Client: How does a small binder grip a site where greasy side chains lie among charged ones and exposed loop backbone? It has to cover the nonpolar parts without stranding polar groups away from water.

The target is a DUF1499 domain-containing protein from Oceanospirillum: MLKCAYLKTSLSILAIITFLSGCMHHVPELGVQNNRLSPCPETPNCVNSHPETPDSQKVAPIFYTAKQSLAYARLEKLLRSHEDAIIVSREPNLYLRADFRTPILGFIDDVEFFFQVPGVIAVRSASRIGYSDLGTNRRRIEKLRKEFSVVIAEPDTSDASIERALLTE

The starting design is a 63-residue minibinder: MRRLTEEERAELLRLMEEVFKRMGVTDPETARRWFEAFLSQLPDDITFEEAKRLIERFREYFR

Consultant: It has to match shape and chemistry locally, so we compare each change with the working design, the best one so far. All structures and binding effects here are computed, and none has been checked by experiment.

Client: The first step puts leucine in place of Arg33, which sits on the binder's second helix and only grazes target Asp55 and Ala60. Frankly, is that bad news for binding?

Consultant: No, good news: predicted binding rises. Leu33 rests against target Lys58 and Val59, probably because a compact nonpolar side chain suits valine and the hydrocarbon stem of lysine. The working design takes on Leu33.

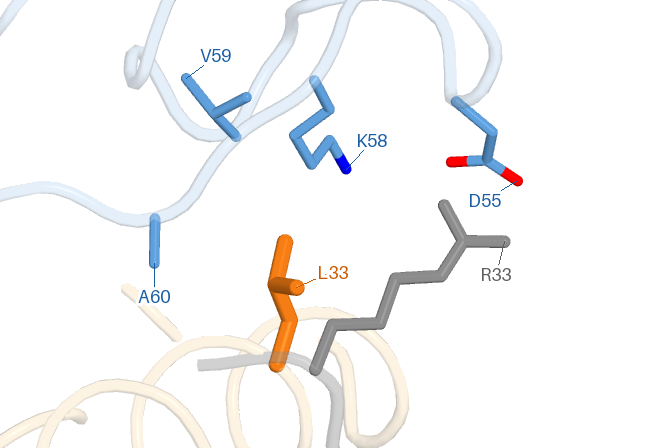
Leucine (orange) in place of Arg33 (gray), with target Asp55, Lys58, Val59 and Ala60 in blue. Only one of the repeated predictions is pictured each time, with dashes for its possible hydrogen bonds; a bond that most other predictions lack is treated as absent in the text.

Client: On the same helix, Gln41 hydrogen-bonds to the backbone of target Phe63 and lies against Phe63, Arg145 and Ser149. Does binding survive intact with histidine in its place?

Consultant: No, it is predicted to weaken. Histidine keeps the backbone bond, adds one to target Ser149, and touches Ile62, Phe63 and Arg145. Those contacts don't explain the loss, though a rigid ring may fit less comfortably than a flexible amide. Gln41 stays.

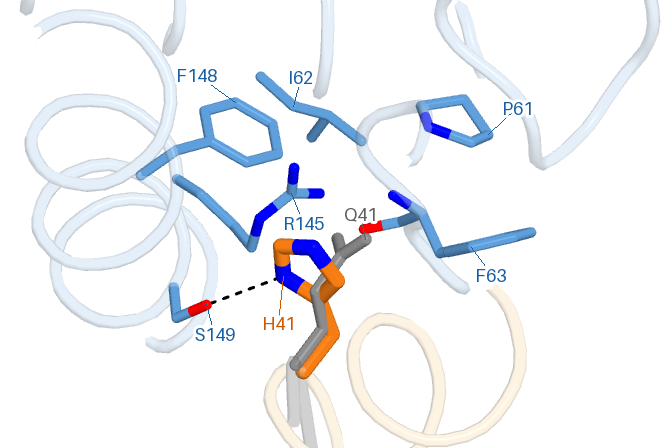
Histidine in place of Gln41, with target Ile62, Phe63, Arg145 and Ser149.

Client: Next door, binder Ser40 just brushes target Arg145 and Lys146. Is alanine in its place likely to strengthen binding?

Consultant: No, the prediction is neutral. Alanine makes no lasting contact, which suggests the hydroxyl contributes little. The working design keeps serine.

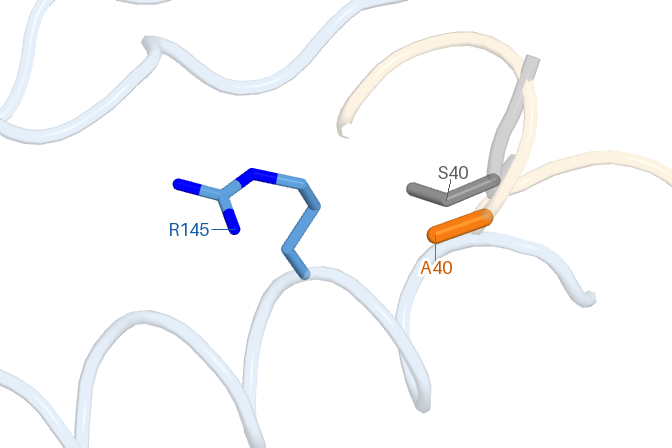
Alanine in place of Ser40, with target Arg145.

Client: Phe62, on the binder's third helix, leans on target Pro118. What is the net effect of leucine in its place?

Consultant: No net effect is predicted. Leucine has no settled contact with the target, so the ring's touch on proline seems dispensable. The change isn't adopted.

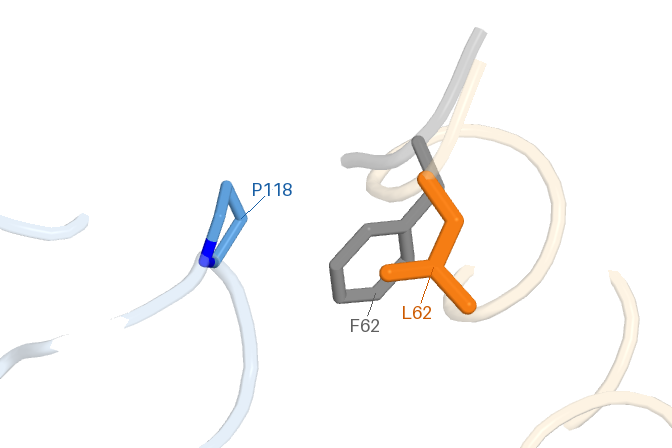
Leucine in place of Phe62, with target Pro118.

Client: Thr30, on the binder's second helix, touches target Pro51 and hydrogen-bonds to Lys58. Is aspartate in its place bad news?

Consultant: Yes, modelled binding suffers. Aspartate lies against target Lys58 and forms a salt bridge with it, but gives up Pro51 and sits near the negative Asp55. Lost packing and repulsion may outweigh the new attraction. Thr30 stays.

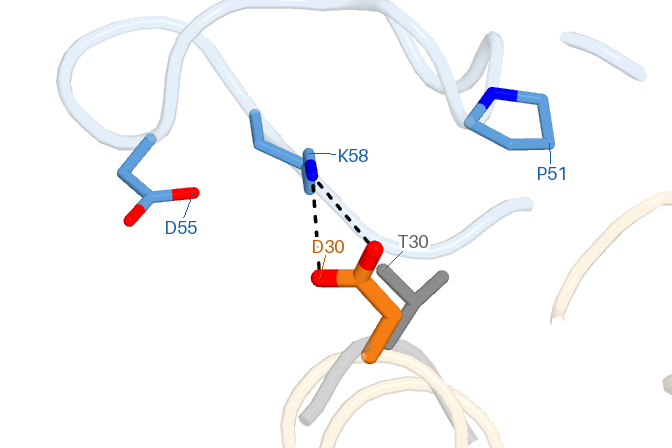
Aspartate in place of Thr30, with target Pro51, Asp55 and Lys58.

Client: Glu50, on the binder's third helix, has no consistent target partner in this working design. Does binding survive isoleucine in its place?

Consultant: Yes, it is predicted to stay intact. Isoleucine reaches target Leu166, but that nonpolar contact brings no evident benefit, so Glu50 remains.

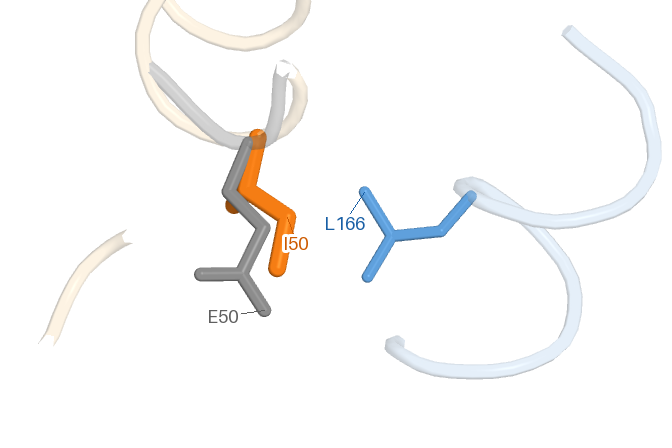
Isoleucine in place of Glu50, with target Leu166 and the old binder laid onto the new pose.

Client: Its neighbour Glu49 also lacks a regular partner. Is histidine in place of Glu49 likely to strengthen binding?

Consultant: No, it is expected to be neutral. Histidine doesn't engage the target either, so this position probably matters little to the interface. Glutamate stays.

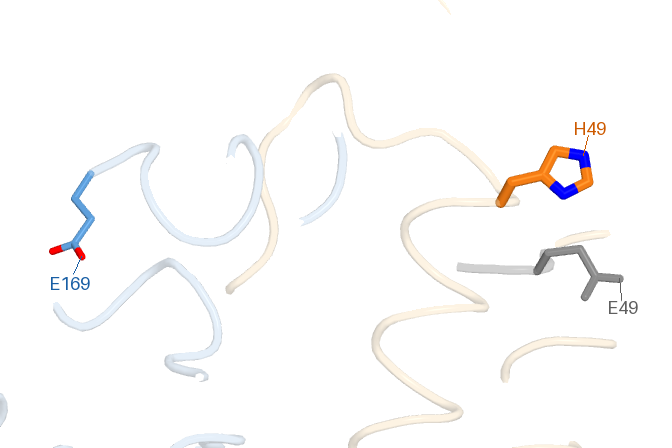
Histidine in place of Glu49, with target Glu169.

Client: Trp34, on the binder's second helix, covers target Pro51, Ala60, Pro61 and Phe63. What is the net effect of phenylalanine in its place?

Consultant: Essentially none is predicted. The smaller ring loses target Phe63 but still meets both prolines and the alanine, apparently enough of this nonpolar patch. The working design retains tryptophan.

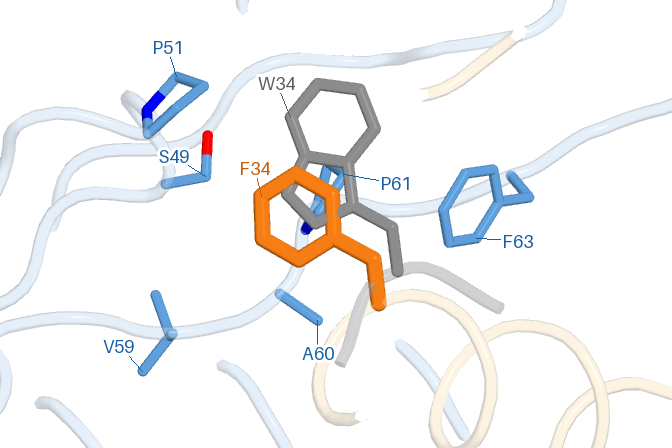
Phenylalanine in place of Trp34, with target Pro51, Ala60, Pro61 and Phe63.

Client: Thr47 sits in a binder loop, with no stable hold on the target. Is asparagine in its place bad news?

Consultant: No, the predicted news is neutral. Asparagine finds no partner either, as suits a polar swap off the interface. Thr47 remains.

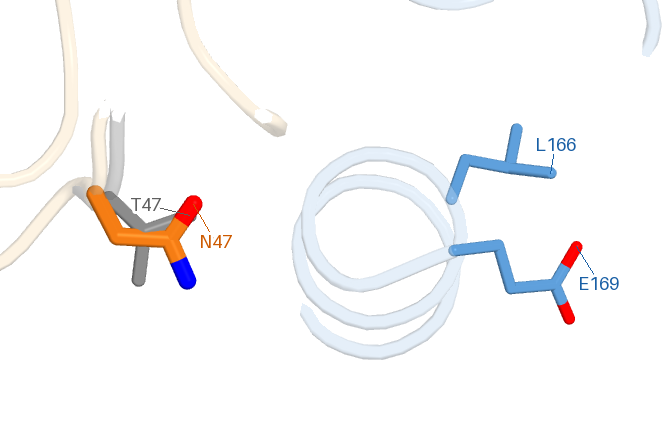
Asparagine in place of Thr47, with target Leu166 and Glu169.

Client: Back on the second helix, binder Leu33 rests on target Lys58 and Val59. Does binding survive intact with threonine in its place?

Consultant: No, computed binding weakens. Threonine holds neither contact. Together with the arginine result, this suggests the position needs both reach and nonpolar character. Leu33 stays.

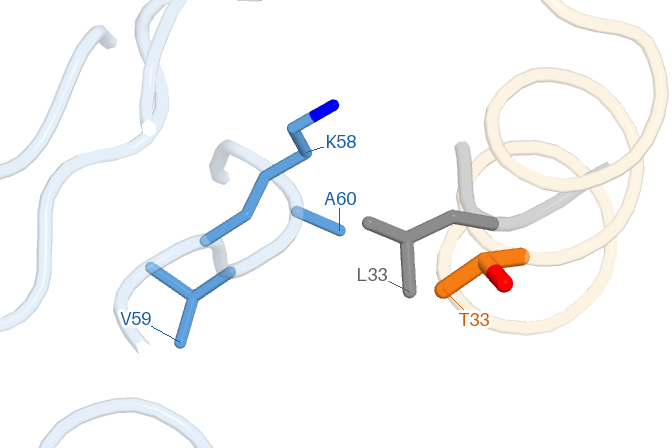
Threonine in place of Leu33, with target Lys58, Val59 and Ala60.

Client: Phe58, on the binder's third helix, presses against target Phe63, Thr65 and Gly119. Is leucine in its place likely to strengthen binding?

Consultant: Yes, the predictions make that likely. Leucine itself touches only target Thr65, but binder Trp34 now reaches target Val120. Less bulk here may let the neighbouring surfaces settle together. The working design now carries Leu33 and Leu58.

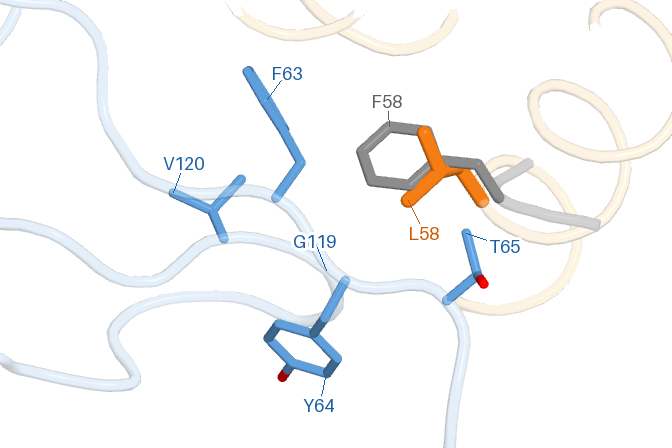
Leucine in place of Phe58, with target Phe63, Thr65, Gly119 and Val120.

Client: One helical turn away, binder Leu54 meets target Thr65, Val151 and Leu167. What is the net effect of alanine in its place?

Consultant: No net effect on modelled binding. Alanine only skims target Thr65 and Ile152, while binder Met23 picks up target Gly119 and binder Tyr61 picks up target Tyr64. Those gains may offset the loss. Leu54 is retained.

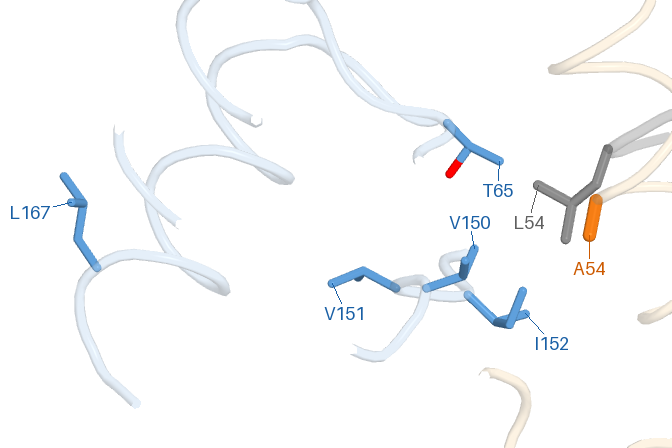
Alanine in place of Leu54, with target Thr65, Val151, Ile152 and Leu167.

Client: Binder Gln41 now hydrogen-bonds to the backbones of target Phe63 and Phe148, and touches Phe63 and Arg145. Is valine in its place bad news?

Consultant: Yes, predicted binding suffers badly. Valine touches target Phe63 and Ser149, but its side chain cannot hydrogen-bond, and the binder shifts. Binder Ala37 and Phe62 gain target Phe63 and Val117 respectively, while binder Thr30, Trp34 and Leu58 lose target Pro51, Val120 and Thr65. Since histidine also falls short, glutamine's particular reach and bonding geometry probably anchor the binder. It stays.

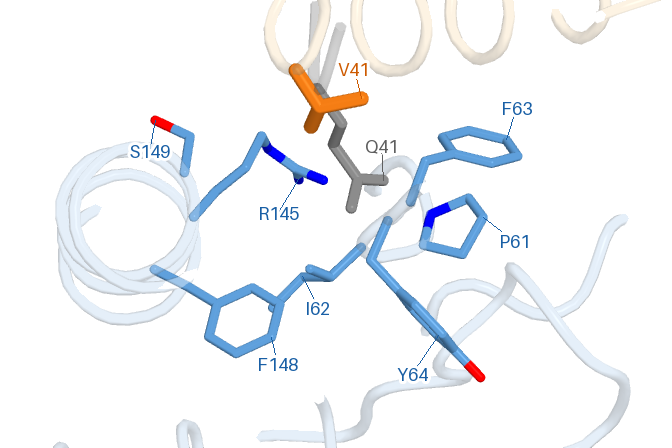
Valine in place of Gln41, with target Phe63, Arg145, Phe148 and Ser149.

Client: In the adjoining binder loop, Leu42 lies on target Val150. Does binding survive valine in its place?

Consultant: Yes, intact by prediction. The shorter side chain hardly reaches Val150, but binder Gln41 gains contact with target Ile62 and a backbone-to-backbone hydrogen bond with Val150, perhaps compensating. Leucine remains.

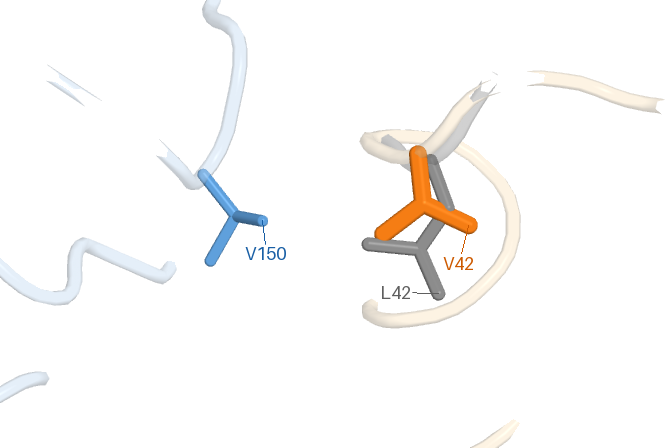
Valine in place of Leu42, with target Val150.

Client: This step revisits aspartate in place of Thr30, now with Leu58 in the binder. Threonine still touches target Pro51 and bonds to Lys58. Is the change likely to strengthen binding?

Consultant: No, it is again predicted to weaken it. The salt bridge to target Lys58 forms, but neither Asp30 nor binder Trp34 holds target Pro51. Lost proline contact is common to both aspartate steps, making it a likelier cause than repulsion alone. Threonine stays.

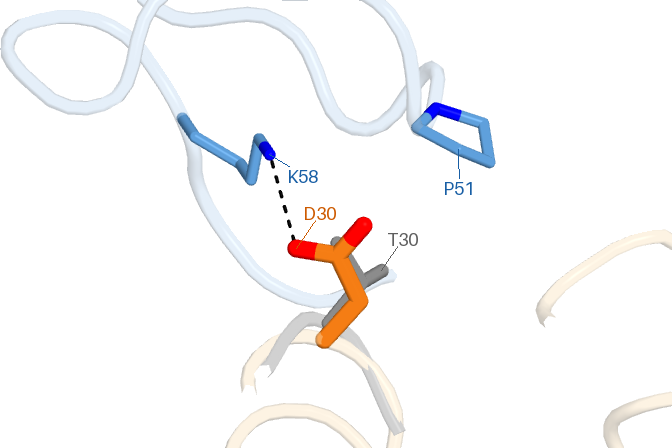
Aspartate in place of Thr30, with target Pro51 and Lys58.

Client: Ala37, on the binder's second helix, touches target Arg145. What is the net effect of methionine in its place?

Consultant: None to speak of in the predictions. Methionine keeps that contact, but the binder moves. Its Met16 gains target Phe63, its Met23 trades target Val117 and Val120 for Pro61 and Phe63, and its Glu29 draws away from the like-charged target Asp55. The exchanges seem to cancel, and Ala37 remains.

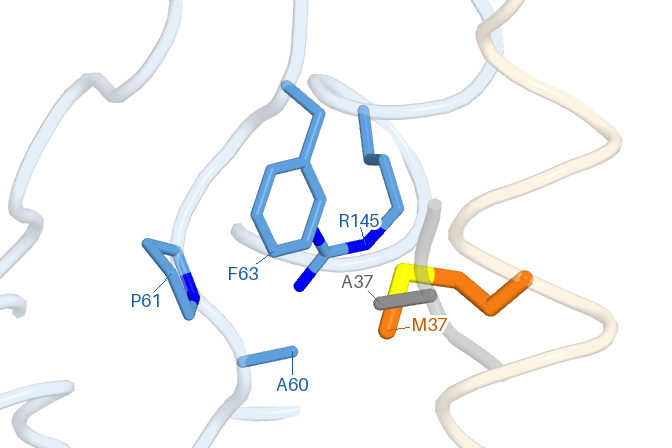
Methionine in place of Ala37, with target Pro61, Phe63 and Arg145.

Client: Binder Trp34 now spans target Pro51, Ala60, Pro61, Phe63 and Val120. Is leucine in its place bad news?

Consultant: Yes, predicted binding suffers severely. The variant has no reliable placement on the target, so its contacts can't be described. Phenylalanine is tolerated in the earlier working design, which suggests that this patch needs a broad aromatic face, a good partner for proline rings. Trp34 stays.

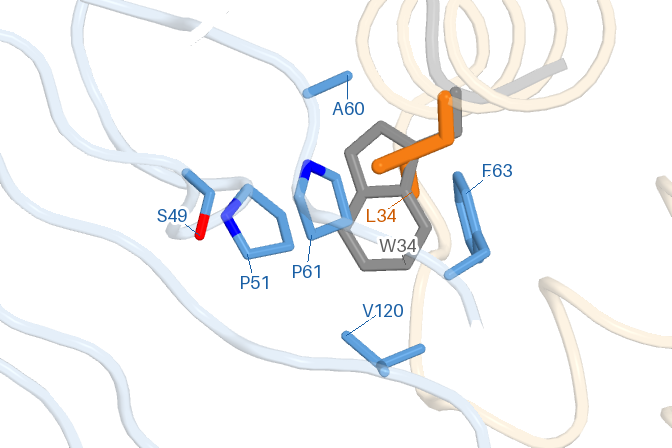
Leucine in place of Trp34, laid onto the earlier design's pose, with target Pro51, Ala60, Pro61, Phe63 and Val120.

Client: Does binding survive phenylalanine in place of Leu54, the binder residue against target Thr65, Val151 and Leu167?

Consultant: Yes, it is computed to stay intact. The ring keeps only Thr65, and binder Glu29 is no longer close to target Asp55. With both alanine and phenylalanine tolerated, size seems to matter little here. Leucine remains.

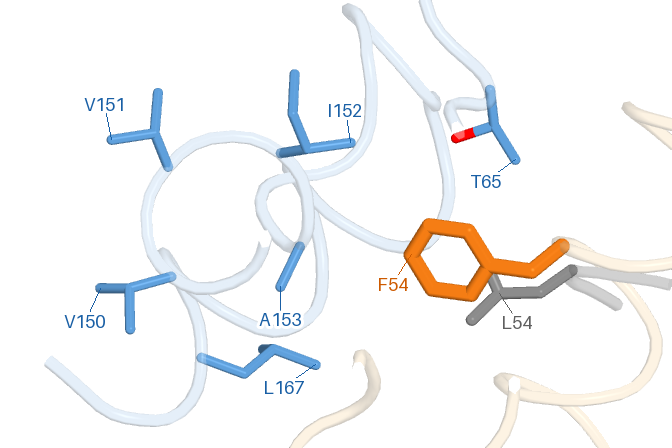
Phenylalanine in place of Leu54, with target Thr65, Val151 and Leu167.

Client: Binder Ser40 still only grazes target Arg145 and Lys146. Is asparagine in its place likely to strengthen binding?

Consultant: No, probably neutral by the predictions. A hydrogen bond involving backbone links Asn40 to target Lys146, and binder Met23 gains target Gly119. The new bond may do little more than replace one to water. Serine stays.

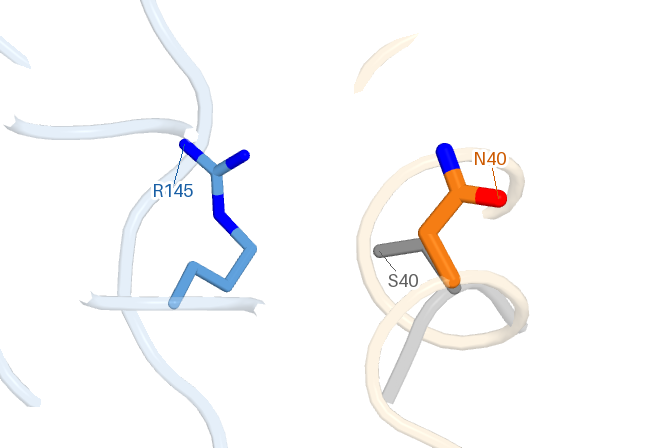
Asparagine in place of Ser40, with target Arg145.

Client: Which design comes out best overall?

Consultant: The one with leucine in place of both Arg33 and Phe58: MRRLTEEERAELLRLMEEVFKRMGVTDPETARLWFEAFLSQLPDDITFEEAKRLIERLREYFR

It is predicted to bind far better than the start, and its interface is modelled with confidence.

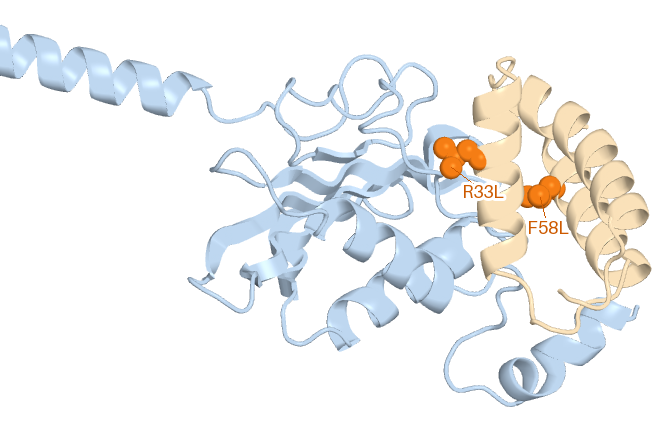
The whole final complex, with the target pale blue, the binder pale orange, and binder Leu33 and Leu58 as orange spheres.

Client: So what does this target want from a binder?

Consultant: The predictions favor an interface carried by the binder's second helix. That means an aromatic ring at 34 over the target's Pro51, Ala60 and Pro61, and glutamine at 41 bonding to the target backbone at Phe63 and Phe148. They also favor leucine at 33 against target Lys58 and Val59, and threonine at 30, which combines packing on target Pro51 with a hydrogen bond to Lys58. On the third helix, leucine is preferred to phenylalanine at 58.

Binder positions 37, 40, 42, 47, 49, 50, 54 and 62 tolerate the changes tried, without predicted gain. The choices to avoid are leucine at 34 and valine at 41 above all, then histidine at 41, arginine or threonine at 33, and aspartate at 30, where a salt bridge comes at the expense of packing.